# Side-chain changes in a minibinder against a Collinsella RelE/ParE family toxin

Target, a type II toxin-antitoxin system toxin: MTYRIRVVPALTERLGEITTYIRDDLGLPKSASMLYDDLEAKFAVIEEFPRAYMVDKDASRAIGEEIRGVSIRSFKLLYWIDDAEQTVLAFAILFRGEDPKALSKNTFLL

Starting binder, 83 residues: MKENKKVKKAKKKMKKVLKKYIKEIKKIKKKGDKNSEIDLEKAIFEFFDEMDEVLEKFPEFGGELEDYFDKESDELIAVFKKN

Folding the sequences together gives this model.
């Protein structure tokens, strides 16, 4: 059974900022494109197996929902599973090991 | 002694990449100039590029090597974040 991936607009904007920085400011265009390639590969897994990646306990505590995370190179992508709608909501990307304490319900409600 | 010889070879290559970039990060931190933050970020992204090159040579062991990759990557990130 395949889940639909929804990417909140704020995450789309953040990914654009990150990849532009890597490509333009750091001068690493291959690394920027590999970020998207890795993301696409991880989304393909999540669509088929939404629970393949571990619960992120710190993010879950900060938000008050069961949040899962997957490593994307030096980053961690955070997502929430809506079983009723068979939808996965991808809503944040953090540098790996970054403290998610700034996250809250407001992070993925709007 | 039950580990596949190719897996052992791939892990050796990954460990060499990790040691290279830990040394590079420590060198950049010792220099400590205004370019150091950019140089540190570049080193991290280049580390992942080199690690991906190793994985590409051993695609049949992707799952097993991916866990090792994650552990090595966490070590590098910890060195990067250390004061």
């Amino acid at each position: 059974m395949t889940y639909r991936i929804r990417v909140v607009p704020a995450l789309t904007e953040r990914l654009g900022e990150i990849t532009t920085y890597i490509r333009d400011d750091l001068g690493l265009p291959k690394s920027a494109s590999m970020l998207y390639d890795d993301l696409e590969a991880k989304f393909a897994v999540i669509e088929e197996f939404p629970r393949a990646y571990m619960v992120d306990k710190d993010a879950s505590r900060a938000i008050g929902e069961e949040i899962r995370g997957v490593s994307i190179r030096s980053f961690k992508l955070l997502y929430w599973i809506d079983d009723a709608e068979q939808t996965v909501l991808a809503f944040a990307i953090l540098f790996r090991g970054e403290d998610p304490k700034a996250l809250s319900k407001n992070t993925f409600l709007l | 002694m039950k580990e596949n010889k190719k897996v052992k070879k791939a892990k050796k290559k990954m460990k060499k990449v990790l040691k290279k970039y830990i040394k590079e990060i420590k060198k950049i931190k010792k220099k400590g100039d205004k370019n150091s933050e950019i140089d540190l970020e570049k080193a991290i992204f280049e580390f992942f590029d080199e690690m991906d090159e190793v994985l590409e040579k051993f695609p049949e062991f992707g799952g097993e090597l991916e866990d090792y990759f994650d552990k090595e990557s966490d070590e590098l990130i910890a060195v990067f974040k250390k004061n």

The binder's second helix lay across the target's helical residues Tyr21, Ile22, Leu26, Ser31 and Met34 and its loop residues Leu28, Arg73 and Ser74. The third helix met target Phe95, on a strand, and neighboring Arg96.

Every structure and effect reported here came from computational prediction, not measurement. Each round changed the incumbent, the best binder so far, and was discarded unless stated otherwise.

## Helix 2 from Leu26 to Arg73

Round 1 made K42M in helix 2, where binder Lys42 rested on target Leu26 and Leu28. As a result, predicted affinity was lost. No reliable complex emerged, so contacts could not explain why methionine fared poorly beside these leucines.

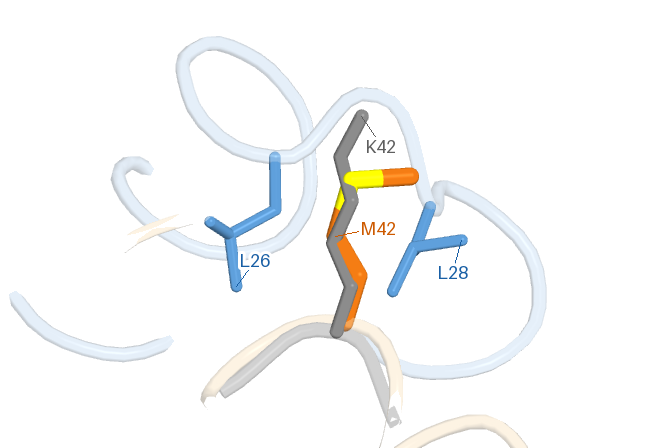
K42M overlaid on the earlier pose by Leu26 and Leu28, with the old side chain gray, the new orange and target residues blue. These views use one predicted model apiece and draw its polar contacts as dashes; the text goes by what most predictions agree on, which may be fewer bonds.

Round 2 made D52T, replacing an aspartate that touched target Met34 and formed a salt bridge with Arg73. Judged against the incumbent, it conferred improved predicted binding and was kept. Threonine retained Met34 and hydrogen-bonded to Arg73, while binder Asp49 also reached Met34. Shedding a negative charge near target Asp38 may have helped.

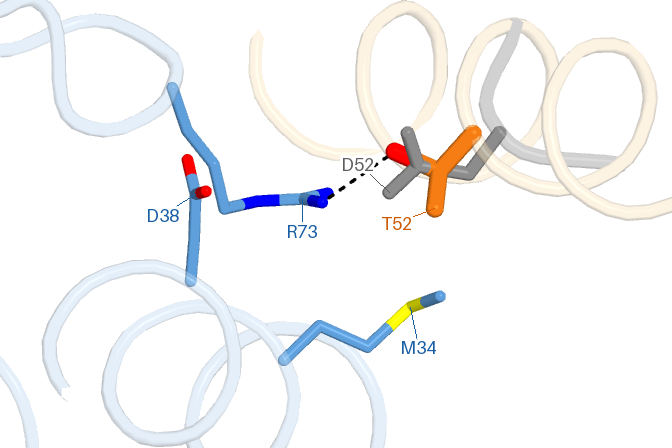
D52T with target Met34, Asp38 and Arg73.

Round 3 tried K42Q at the lysine lying against target Leu26 and Leu28. With glutamine there, expected affinity fell sharply. The binder could not be placed with confidence, leaving the cause unclear.

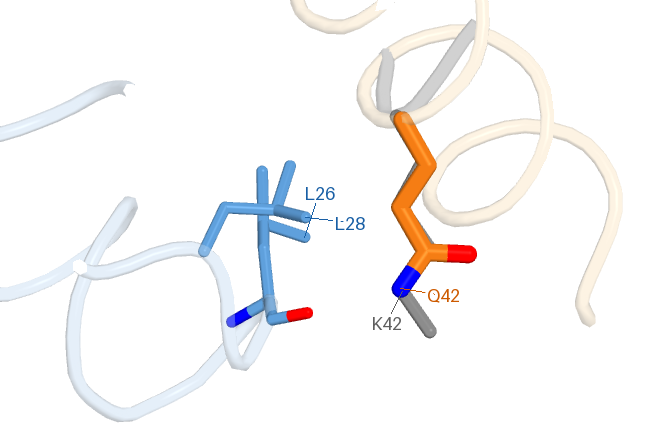
K42Q overlaid on the earlier pose by target Leu26 and Leu28.

Round 4 combined N4S, F45V and E53D. Asn4, in a loop, had no lasting contact; Phe45 nestled against target Ile22, Leu26, Leu28 and Phe75; Glu53 paired with target Lys30. The set shifted predicted binding unfavorably. Valine reached only Leu28, Asp53 lost the pairing, and binder Thr52 left Met34 and Arg73. New packing by binder Ile38, Glu41 and Ile44 apparently did not compensate.

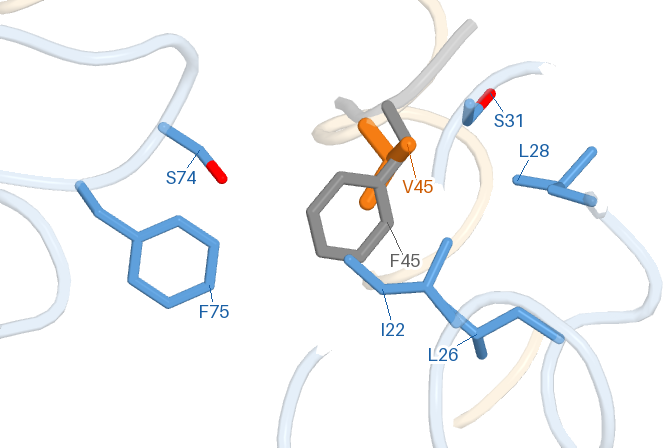
F45V with target Ile22, Leu26, Leu28 and Phe75.

Round 5 combined F45I, D49N and E56L. Phe45 occupied that same hydrophobic patch, Asp49 bonded to target Ser31 and Arg73, and Glu56 had no steady partner. The variant's predicted affinity decreased greatly, and its placement was uncertain. Neutralizing Asp49 was one plausible but unisolated cause.

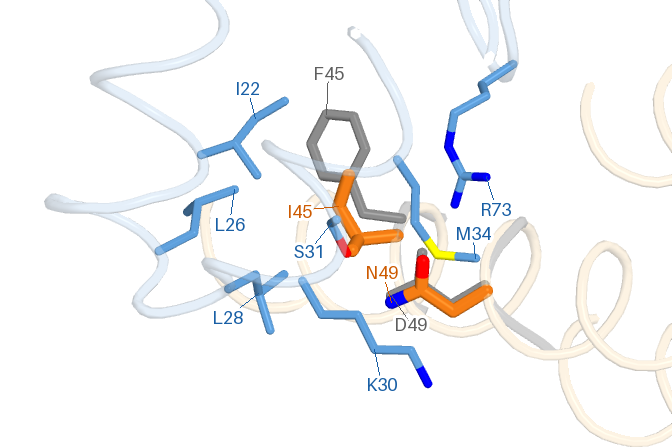
F45I and D49N overlaid on the earlier pose by target Ile22, Leu28, Ser31 and Arg73.

Round 6 made F48Y, adding a hydroxyl to the ring that lay against target Arg73 and Ser74. Much of the predicted affinity was lost as a result. Without a dependable model of the complex, the reason remained unknown.

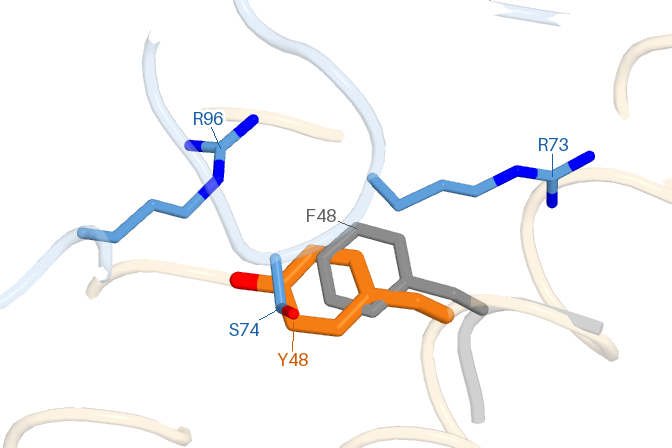
F48Y with target Arg73, Ser74 and Arg96.

Round 7 combined D49E, T52I and E56F. Asp49 and Thr52 both engaged target Met34 and Arg73, Asp49 also held Ser31, and Glu56 was free. Against the incumbent, predicted binding was greatly diminished. No trustworthy pose resulted; altering both polar partners of Arg73 may have been costly.

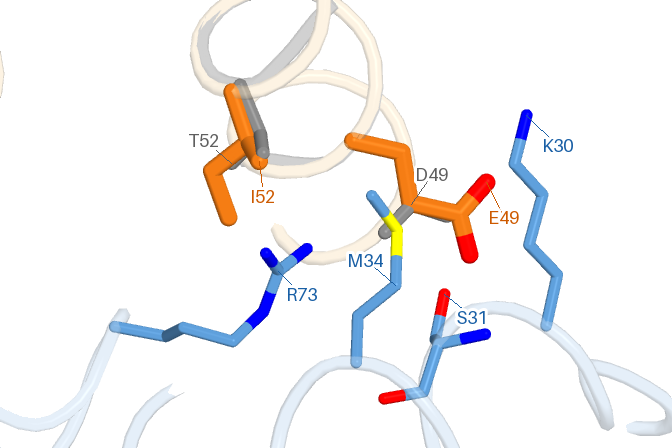
D49E and T52I overlaid on the earlier pose by target Ser31, Met34 and Arg73.

## The Phe95 strand and the Tyr21 edge

Round 8 combined F45I, F48Y and I77M. Phe45 covered the target's Ile22 patch, Phe48 met Arg73 and Ser74, and Ile77, in helix 3, touched Phe95. With these changes, expected affinity rose steeply, and the variant became the incumbent.

Ile45 kept Ile22 and Leu28, Met77 kept Phe95, and Tyr48 extended its reach to Phe95 and Arg96. Binder Ile38 and Glu41 gained target Leu26 and Ile44 gained Phe95, although Thr52 lost Met34 and its Arg73 hydrogen bond. Since F48Y alone had fared badly, the smaller residue at 45 may have let the helix settle so that tyrosine fitted.

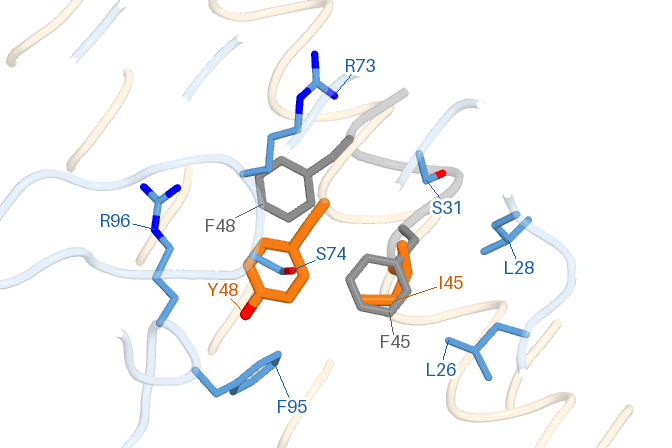
F45I and F48Y with target Leu28, Arg73, Ser74, Phe95 and Arg96.

Round 9 combined E41F, I45N, D49S and E56Q. Glu41 hydrogen-bonded to target Tyr21, Ile45 touched Ile22 and Leu28, and Asp49 and now Glu56 formed salt bridges with Arg73. Placed in the incumbent, the set shifted predicted binding very unfavorably.

The binder moved. Phe41 reached target Phe95 but lost the Tyr21 bond, Asn45 left Ile22, Gln56 disengaged, and binder Ile44 and Tyr48 left Phe95. Hydrogen bonds from Asn45 and Ser49 to Arg73 seemingly could not replace the lost packing and charge pairing.

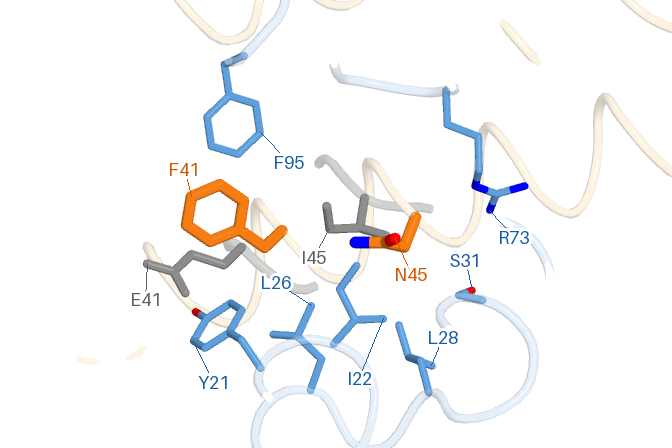
I45N and E41F with target Tyr21, Ile22, Leu28, Arg73 and Phe95.

Round 10 combined E37K, E41Q, E46L and F69L. Glu37 had no steady contact, Glu41 met target Tyr21 and Leu26, Glu46 touched Leu28, and Phe69, in helix 3, leaned on Arg96. Predicted affinity increased, and all four changes were carried forward.

Gln41 kept its partners, added target Leu109 and hydrogen-bonded to the Phe108 backbone, plausibly because an amide can donate hydrogen bonds where a carboxylate cannot. Leu46 gave Leu28 a nonpolar neighbor, Leu69 only grazed Arg96, and Lys37 remained free. Individual contributions were not separated.

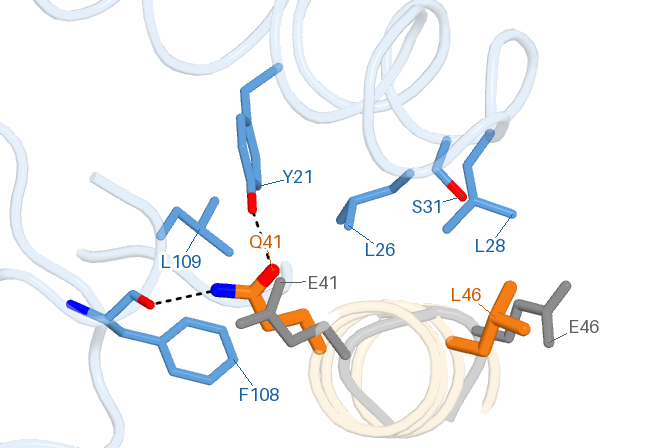
E41Q and E46L with target Tyr21, Leu28, Phe108 and Leu109.

## The Leu26 patch and the periphery

Round 11 repeated K42Q, with Lys42 still against target Leu26 and Leu28. This time, predicted affinity was neither appreciably gained nor lost. Glutamine touched Leu28 and hydrogen-bonded to the Leu26 backbone. The contrast with round 3 suggested that the surrounding interface had become more tolerant.

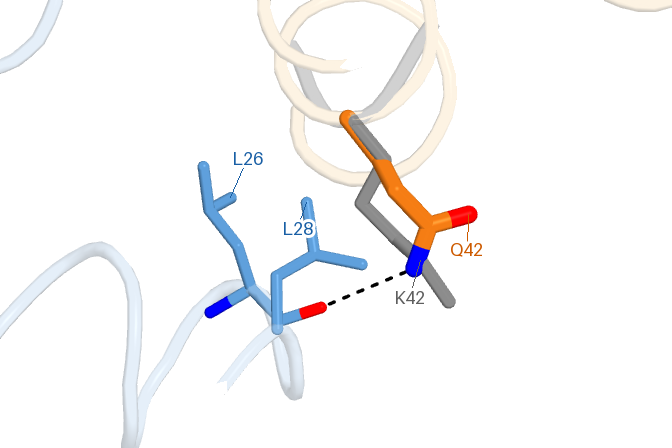
K42Q with target Leu26 and Leu28.

Round 12 made S36T and K57Q in helix 2 and K81N in helix 3, all at positions without a stable target contact. Judged against the incumbent, they conferred essentially no change in predicted binding. The replacements also stayed unengaged, which probably explained the tolerance.

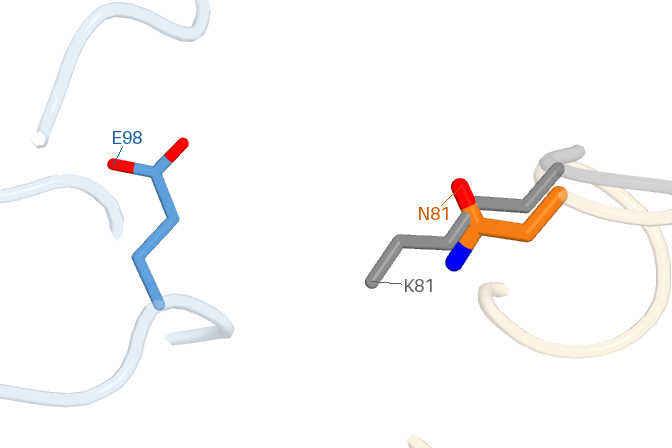
K81N with target Glu98.

Round 13 combined I38L, E66Y and D70S. Ile38 touched target Leu26, while Glu66 and Asp70, in helix 3, formed salt bridges with Arg96. With this set, expected affinity fell sharply. Leu38 kept Leu26, but both bridges vanished, binder Tyr48 and Met77 left Phe95, and Ile45 left Leu28. The acids may have anchored helix 3.

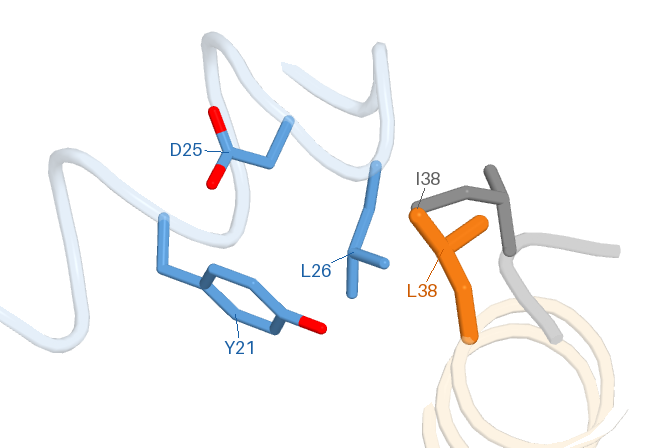
I38L with target Tyr21, Asp25 and Leu26.

Round 14 combined K42Y, I45L and D49V. Lys42 and Ile45 shared target Leu28 and touched Leu26 and Ile22, respectively; Asp49 held Ser31 and Arg73. The set shifted predicted binding strongly for the worse, and no credible pose was found. Valine could supply neither of Asp49's polar bonds, though the other changes may also have mattered.

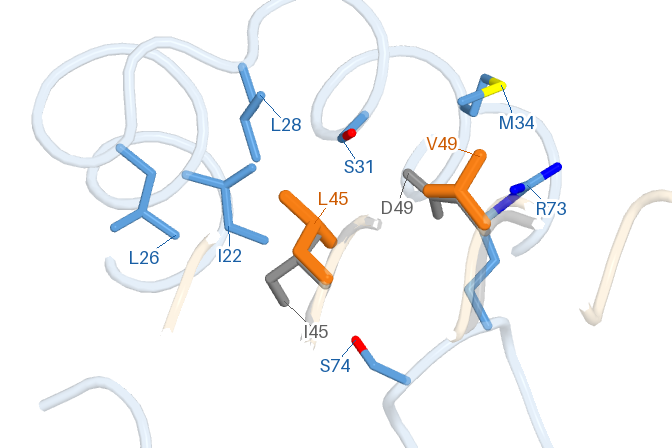
I45L and D49V overlaid on the earlier pose by target Ile22, Leu28, Ser31 and Arg73.

Round 15 made K42R, again replacing the lysine on target Leu26 and Leu28. The variant's predicted affinity was roughly maintained. Like glutamine, arginine touched Leu28 and bonded to the Leu26 backbone, suggesting that various long polar side chains could serve in this background.

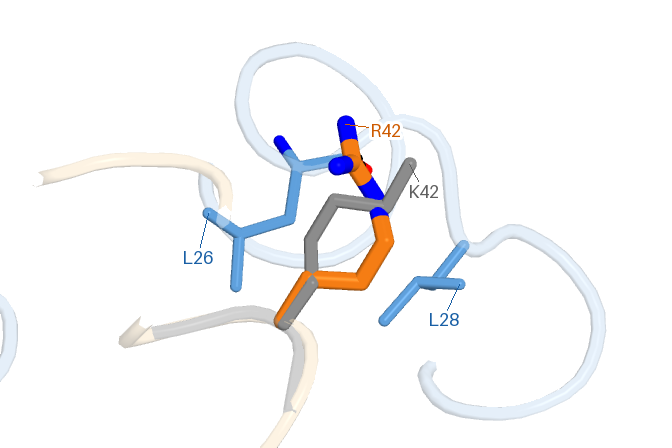
K42R with target Leu26 and Leu28.

## Around Phe108 and Arg73

Round 16 combined Q41M, E56D and K81Y. Gln41 bonded to target Tyr21 and the Phe108 backbone, Glu56 paired with Arg73 close to the like-charged Asp38, and Lys81 was free. As a result, predicted affinity dropped. Met41 touched Leu26 and Phe95 without hydrogen bonding, Asp56 and Tyr81 found no partner, and binder Tyr48 lost Phe95. The missing polar links probably contributed.

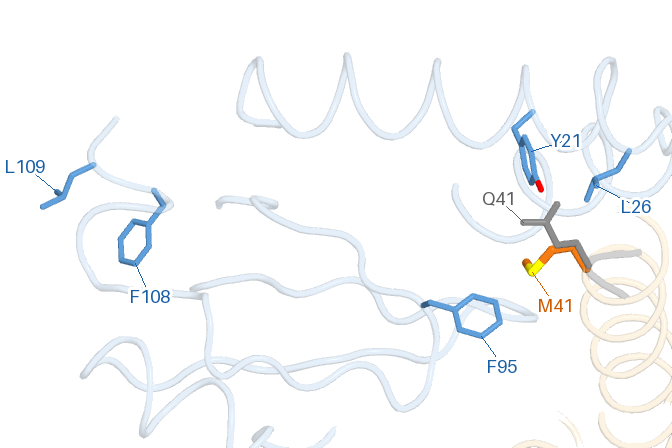
Q41M with target Tyr21, Leu26, Phe95 and Phe108.

Round 17 made D49E, lengthening the acid that engaged target Ser31, Met34 and Arg73. Compared with the incumbent, it conferred diminished predicted binding. Glutamate kept Ser31 and Met34 but lost the salt bridge; binder Ile45 left Ile22, while Met77 gained Gly97. Reach, and not charge alone, appeared to matter.

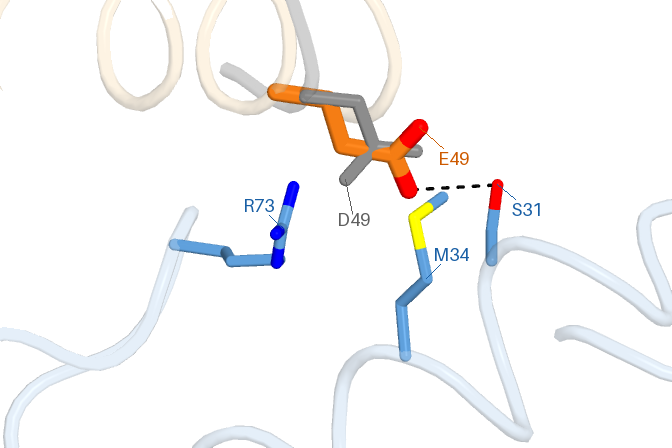
D49E with target Ser31, Met34 and Arg73.

Round 18 combined I45E, Y48H, E56K and F80K. Ile45 touched target Ile22 and Leu28, Tyr48 lay against Arg73, Ser74, Phe95 and Arg96, Glu56 paired with Arg73, and Phe80 now rested on Phe108. With these changes, expected affinity fell steeply, and the complex could not be modelled reliably. Charges at hydrophobic contacts and a lysine facing Arg73 were plausible causes.

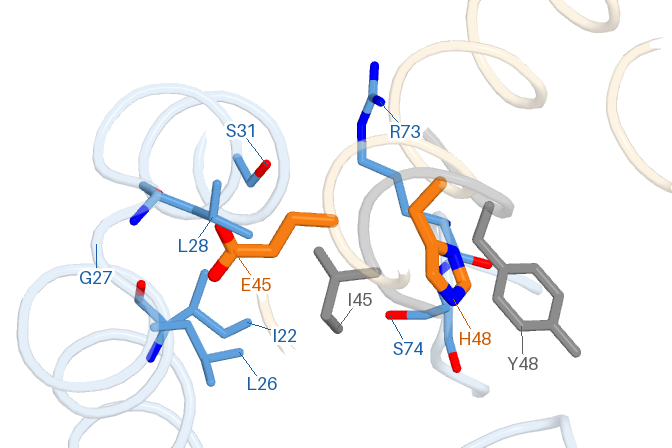
Y48H and I45E overlaid on the earlier pose by target Ile22, Leu28, Arg73 and Ser74.

## The interface as a whole

The best design came from round 10 and carried E37K, E41Q, F45I, E46L, F48Y, D52T, F69L and I77M. Its interface was modelled confidently, and its predicted binding far exceeded that of the starting binder.

Its sequence: MKENKKVKKAKKKMKKVLKKYIKEIKKIKKKGDKNSKIDLQKAIILFYDEMTEVLEKFPEFGGELEDYLDKESDELMAVFKKN

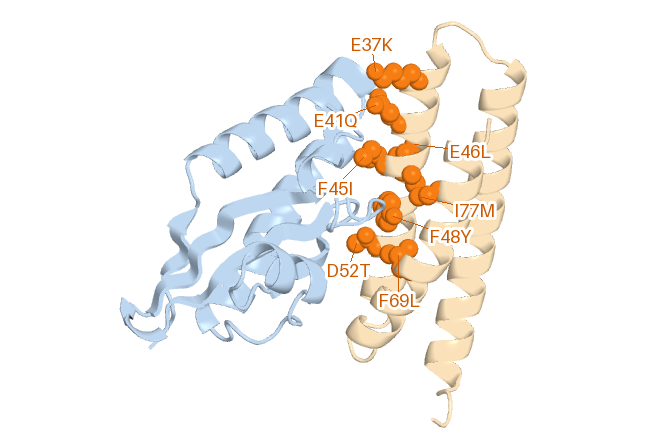
The final complex, with the target pale blue, the binder pale orange and side chains differing from the start as orange spheres.

The predictions favored nonpolar binder residues over two target patches: Ile38, Ile45 and Leu46 on the Ile22, Leu26 and Leu28 surface, and Ile44, Met77 and Phe80 on Phe95 and Phe108. Tyr48 linked the Arg73 loop to Phe95, but was favored only alongside Ile45 and Met77.

Around this core, the models preferred an amide at binder position 41 for target Tyr21 and the Phe108 backbone, a short acid at 49 for Ser31 and Arg73, and threonine over aspartate at 52. Glu56 faced Arg73, and Glu66 and Asp70 faced Arg96. Position 42 accepted lysine, arginine or glutamine in the best design.

The predictions disfavored lengthening Asp49 and, on evidence from combined changes, removing those acids, making position 41 hydrophobic, or putting polar or charged residues at 45.